Client: The target is a MarR family transcriptional regulator from Pseudomonadota: MDDTDALRVSICTNSALRRATRRVGQLYDDALEPVGLRATQYSILSQIDRAGGAPLVGRMAELLVMDLSALGHTLRALQKEGLVEVTPDEHDRRSRRVRLTAAGRARFEQAQVLWSGAHQRFEAAFGAEHAGQLRAVLDVIASPGFAQRFRDGT

The starting design is a 63-residue minibinder: MLTPKEKLEKLERQYKEFVKLSIEYFKKKAEKGDKEAYEKLESAISFGTERYKKRVRKVLENA

A model of the two together, with the target as the first chain:
Amino acid sequence: MDDTDALRVSICTNSALRRATRRVGQLYDDALEPVGLRATQYSILSQIDRAGGAPLVGRMAELLVMDLSALGHTLRALQKEGLVEVTPDEHDRRSRRVRLTAAGRARFEQAQVLWSGAHQRFEAAFGAEHAGQLRAVLDVIASPGFAQRFRDGT
Amino acid sequence: MLTPKEKLEKLERQYKEFVKLSIEYFKKKAEKGDKEAYEKLESAISFGTERYKKRVRKVLENA
């Protein structure tokens, strides 16, 4: 095997993003271990908190760019732990809403303590300005506008 | 792969860091007028301690 194979993995945008996602996910999972949350669970609790009230699960899947069934699976685990409640929407019984329970809000605040430390370590290791630039680029890639441009660039 | 001893050392470091950061976080909130800050700190420490004990027990059972 030569260095060309390693470079090909690095050149593929999808492969590069997935490798980086797995690395950062492992680091954040490890940082959150004392509160028993994985990084993806924290992100979901954070999004519920940001939305306020009881957002529609379908809308959350869109905002998180997550497959709806994958989000549903994670929410069921959080509900089993008593951290969220998933209920049918009053106007469309096939839609679901999710809210933080009191226990979920407490766990989220405890996790913020650890998340803040992980955030600071990431910026120290990567460079704060570079980290901000990275997040801006990733926001563009995650946007519906980028997906449309990708499809149209034939 | 981490040995059982290395796993226990890692768990202890993570637990001590969580306790330290929780004290700093909730003390700051108390100084800003959050009257529930120390009750929240007690809750955080209680949760972290019970989880730490559970994780240590699991490592020892698998050793």

Where do they meet?

Consultant: Two binder helices cover a mostly helical target site, with D30, E33, P34, V35 and loop residue G36 on one stretch, and R107, E109, Q110, V113 and L114 on another. All structures and outcomes here are computed, so real binding may differ.

Client: What does Q14→N do in the binder's first helix?

Consultant: The predicted effect is neutral, so the starting design remains our reference, the best so far. The shorter amide keeps a hydrogen bond to the backbone of target D30, and trades the one to its side chain for contact with P34.

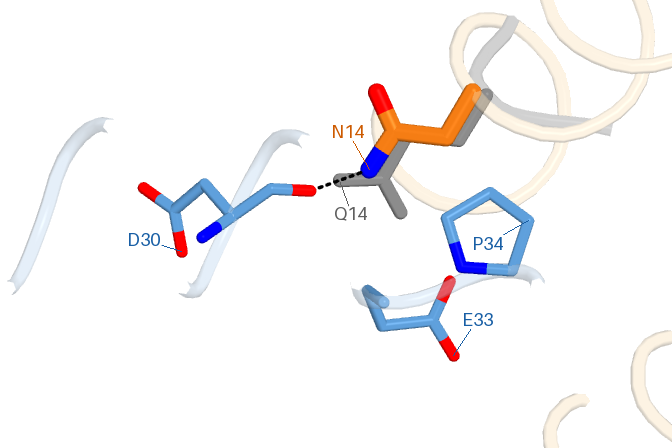
Q14→N beside target D30, E33 and P34, with the old side chain gray, the new one orange and target residues blue. Each close-up shows one of several predicted models, with close polar atoms joined by dashes; the text follows the consensus of the predictions, so the two can differ.

Client: And R51→K, in the second helix?

Consultant: It is predicted to bind worse. Arginine forms a salt bridge with target E33, hydrogen-bonds to its backbone and lies against P34, V35 and G36. Lysine only grazes those last three, suggesting that positive charge alone is insufficient.

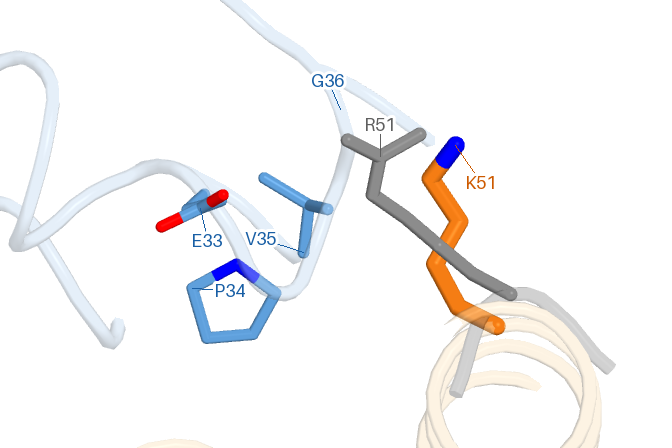
R51→K beside target E33, P34, V35 and G36.

Client: What about F18→Y in the first helix?

Consultant: The calculation shows no clear preference, and the reference stays. Both rings rest on target P34, V35 and L114, so this nonpolar patch appears to tolerate an added hydroxyl.

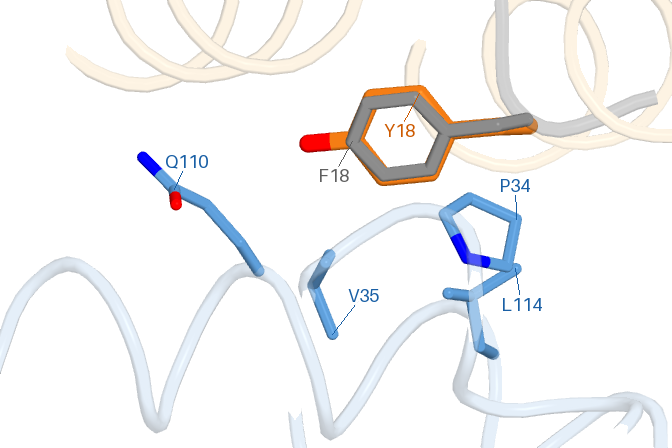
F18→Y with target P34, V35, Q110 and L114.

Client: And F18→E?

Consultant: That is computed to be strongly unfavorable. No reliable bound arrangement emerges, plausibly because a charged carboxylate replaces the ring covering the target's nonpolar patch.

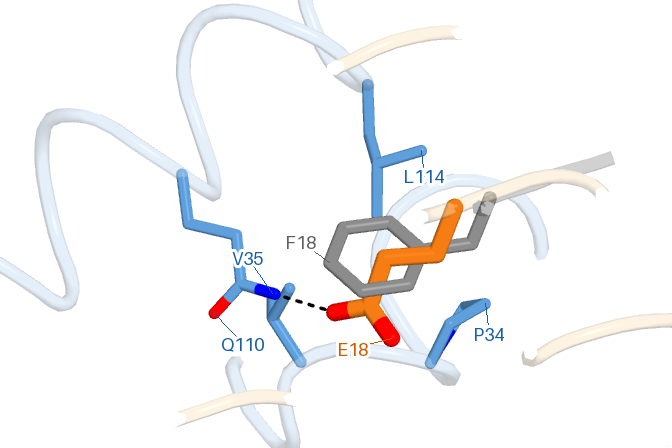
F18→E with target P34, V35, Q110 and L114.

Client: How does F47→K fare in the second helix?

Consultant: The calculation disfavors it. Phenylalanine sits against target V35 and R107, whereas lysine merely brushes Q110. Lost packing and a positive charge near target R107 may both contribute.

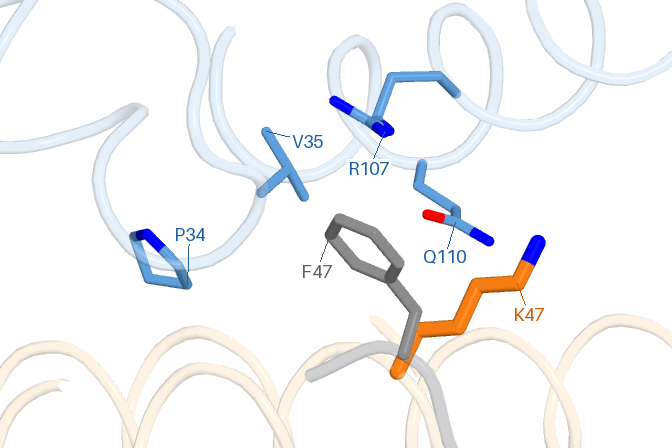
F47→K near target P34, V35, R107 and Q110.

Client: What happens with F18→I/K40→N/R51→F?

Consultant: The predicted effect is strongly negative, and the binder cannot be placed with confidence. The variant removes the ring at 18 and the charges that pair K40, on the second helix, with target E109 and R51 with target E33. No single change can be blamed.

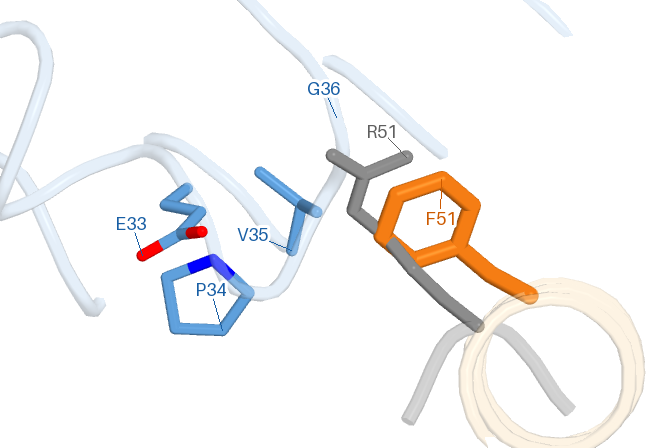
R51→F near target E33, P34, V35 and G36.

Client: And Q14→N/S22→M/K40→H?

Consultant: It is predicted to bind about as well as the reference, which stays. N14 behaves as before. In the first helix, serine 22 hardly reaches target V113, while methionine meets both Q110 and V113. H40 loses the salt bridge to target E109. Gains and losses may cancel, or each may be small.

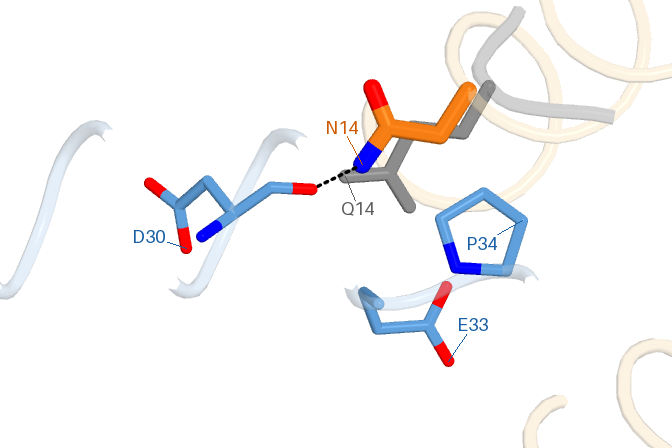
Q14→N beside target D30, E33 and P34.

Client: What about R55→K in the second helix?

Consultant: The computed outcome is essentially unchanged, so arginine stays. Lysine packs less against target E33 but preserves the salt bridge.

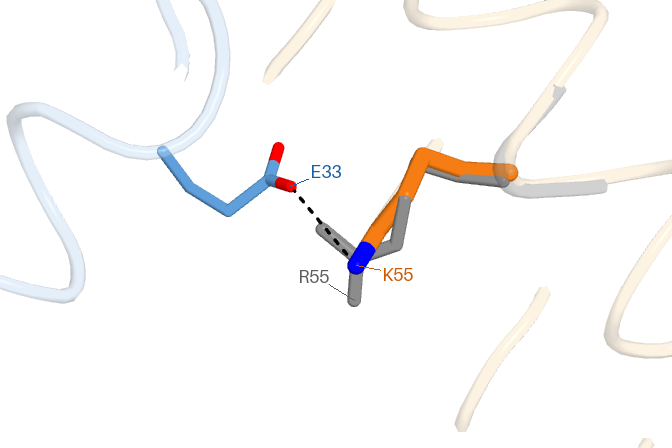
R55→K beside target E33.

Client: And G48→A, in the same helix?

Consultant: This is computed to be favorable and becomes the reference. Both residues only skim target P34, so direct contact does not explain it. Elsewhere, binder Q14 gains packing against target E33 while R55 loses it. Alanine may steady the helix, as it often does when replacing glycine.

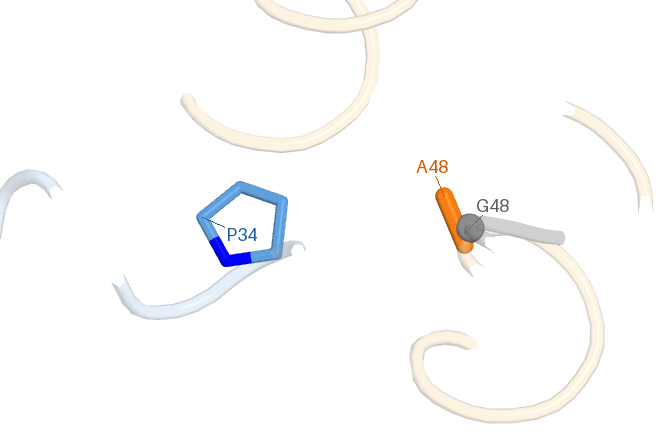
G48→A beside target P34.

Client: What does Q14→I do?

Consultant: It is predicted to bind much worse, with no dependable placement. Isoleucine's side chain cannot make glutamine's hydrogen bonds to target D30. Since asparagine is tolerated and keeps the bond to the target backbone, that interaction may be the important one.

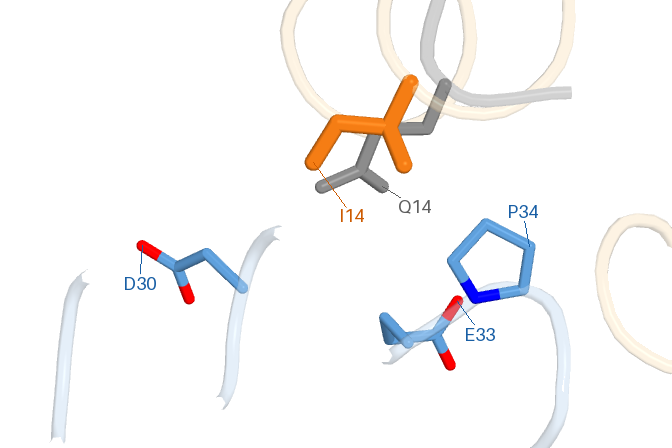
Q14→I near target D30, E33 and P34.

Client: And F18→E, now with A48 present?

Consultant: The predicted effect is negative. Here phenylalanine contacts target P34, V35, Q110, V113 and L114, while glutamate retains only L114. The binder shifts, and its K10 and Q14 lose their polar links to target D30. Again, charge seems ill suited to this patch.

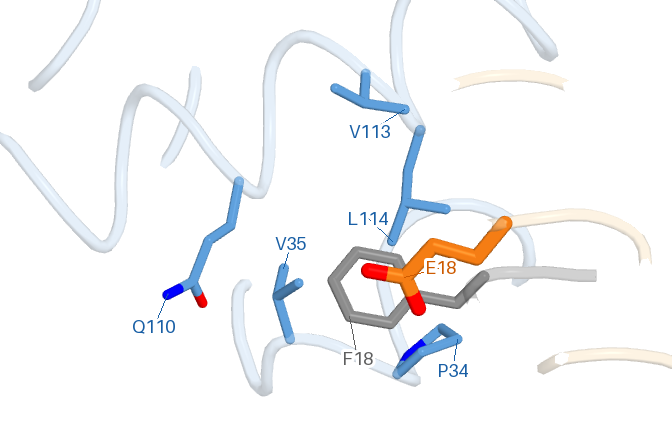
F18→E with target P34, V35, Q110, V113 and L114.

Client: How about F47→V?

Consultant: The calculation favors it, and it is carried forward. Valine keeps the contacts with target V35 and R107, and binder R55 regains packing against target E33. A compact nonpolar group evidently suffices, though the contacts leave its advantage unclear.

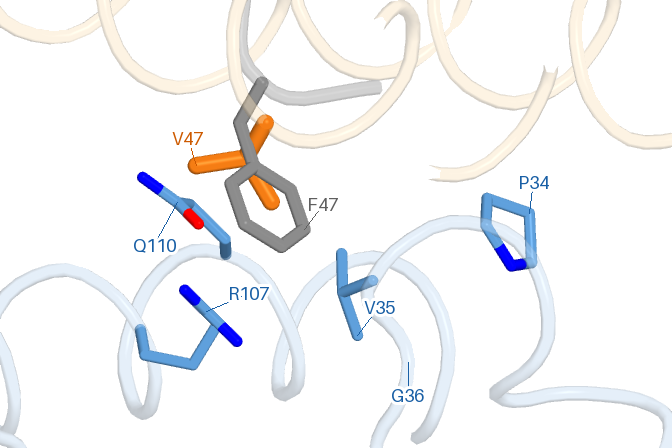
F47→V near target P34, V35, G36, R107 and Q110.

Client: What comes of K32→E/K40→R/R55→V?

Consultant: This variant is predicted to bind better and becomes the reference. Binder position 32, in the first helix, has no stable target contact either way. R40 maintains the salt bridge to target E109, while binder K29 loses its own. V55 gives up the bridge to target E33 and scarcely reaches it. These contacts do not explain the gain, which belongs to the changes together.

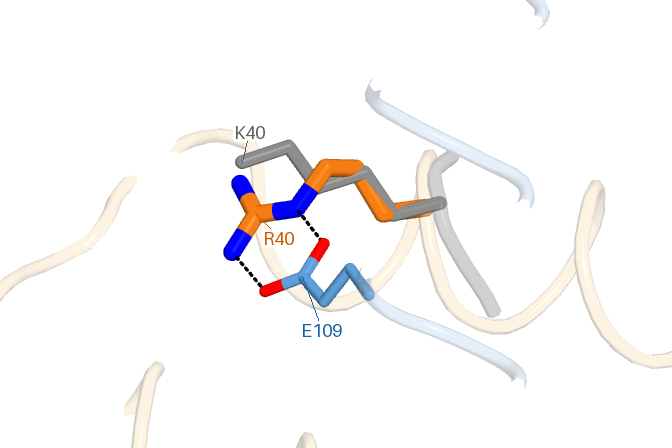
K40→R beside target E109.

Client: And R40→Q/V47→G/R51→I?

Consultant: It is strongly disfavored by the calculation, which finds no convincing complex. The charges pairing with target E109 and E33 disappear, as does the side chain now touching target R107 and Q110. Glycine may also loosen the helix, but the effects cannot be separated.

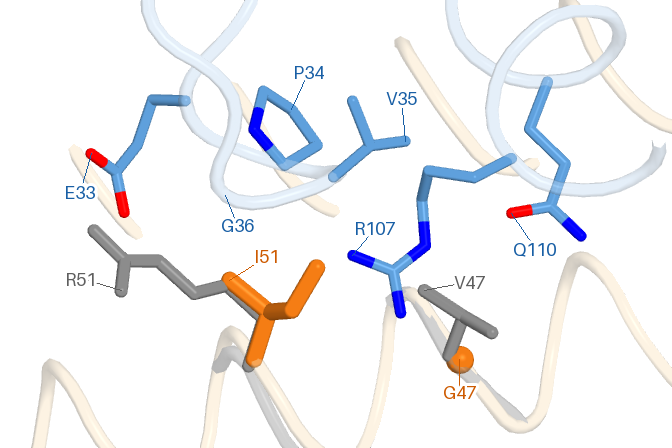
R51→I and V47→G laid onto the earlier design's pose, with target E33, P34, V35, G36, R107 and Q110.

Client: What about V55→I?

Consultant: That is computed to be unfavorable. Isoleucine makes fuller contact with target E33 than valine does, but binder L11 and Q14 lose their packing there. The added contact may come at the expense of more useful ones.

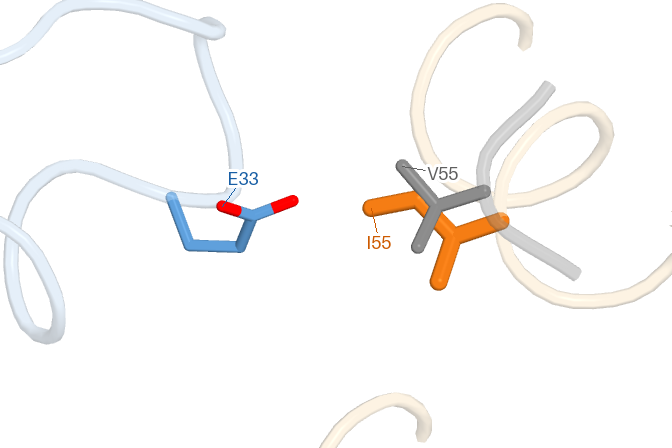
V55→I beside target E33.

Client: And A48→F?

Consultant: The predicted effect is large and negative. The ring reaches target P34 and V35, where alanine only skims P34, but the binder moves. Its K10 switches from target D30 to E33, and Q14 loses its bond to the D30 backbone. There is probably too little room for a ring in the original arrangement.

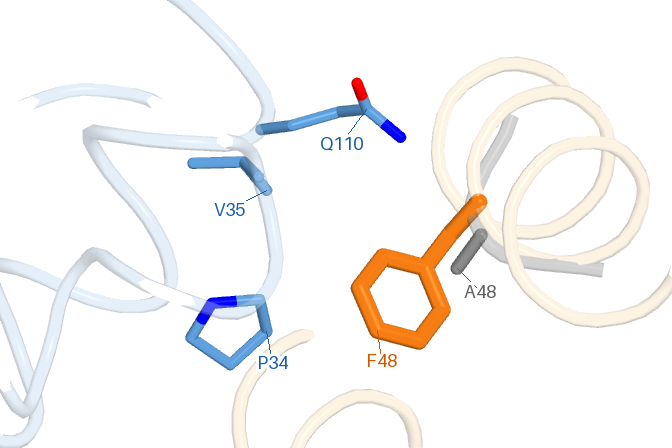
A48→F with target P34, V35 and Q110, the old binder laid onto the new pose.

Client: How does Y25→V/A44→H/R51→Y fare?

Consultant: It is predicted to bind far worse, and its placement is uncertain. In the reference, Y25 on the first helix hydrogen-bonds to target E109 and lies against V113, A44 on the second meets target Q110, and R51 pairs with target E33. Lost polar bonds or crowding at 44 could each contribute.

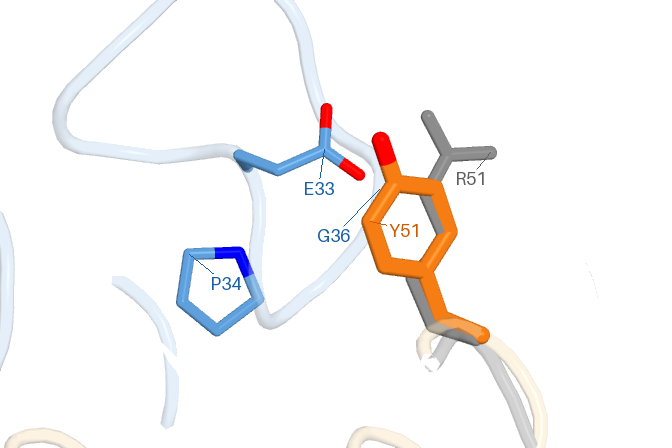
R51→Y laid onto the earlier design's pose, with target E33, P34 and G36.

Client: Which design comes out best overall?

Consultant: The one carrying K32→E/K40→R/F47→V/G48→A/R55→V, which has a confidently modelled interface and is predicted to bind far better than the start: MLTPKEKLEKLERQYKEFVKLSIEYFKKKAEEGDKEAYERLESAISVATERYKKVVRKVLENA

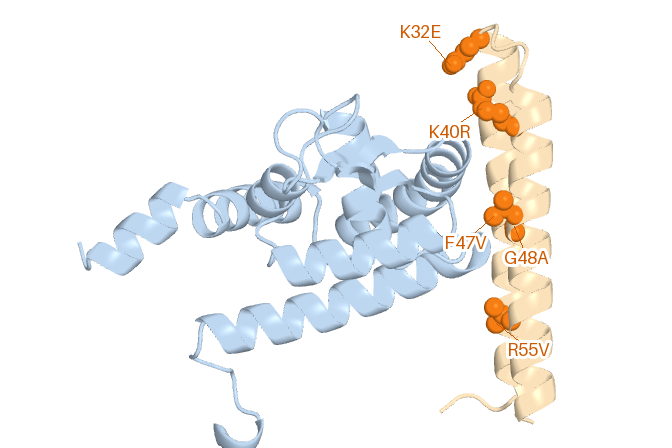
The final complex, with the target pale blue, the binder pale orange and side chains that differ from the start as orange spheres.

Client: What does this target want from a binder?

Consultant: The predictions favor a nonpolar center bordered by polar partners for the target's acidic residues. At the center, binder position 18 suits an aromatic ring over target P34, V35 and L114, with binder L21 and Y25 covering target V113.

Around it, they favor an amide at 14 for the backbone of target D30, and arginine at 51, where even lysine falls short, for target E33, P34 and G36. Binder K10 also pairs with target D30, and Y25 and R40 engage target E109, though their individual worth is untested.

On the second helix, the calculation prefers modest side chains: valine at 47, alanine at 48, and valine over isoleucine at 55. It argues against glutamate at 18, lysine at 47, isoleucine at 14 and a bulky ring at 48, where extra contact comes with a displaced binder.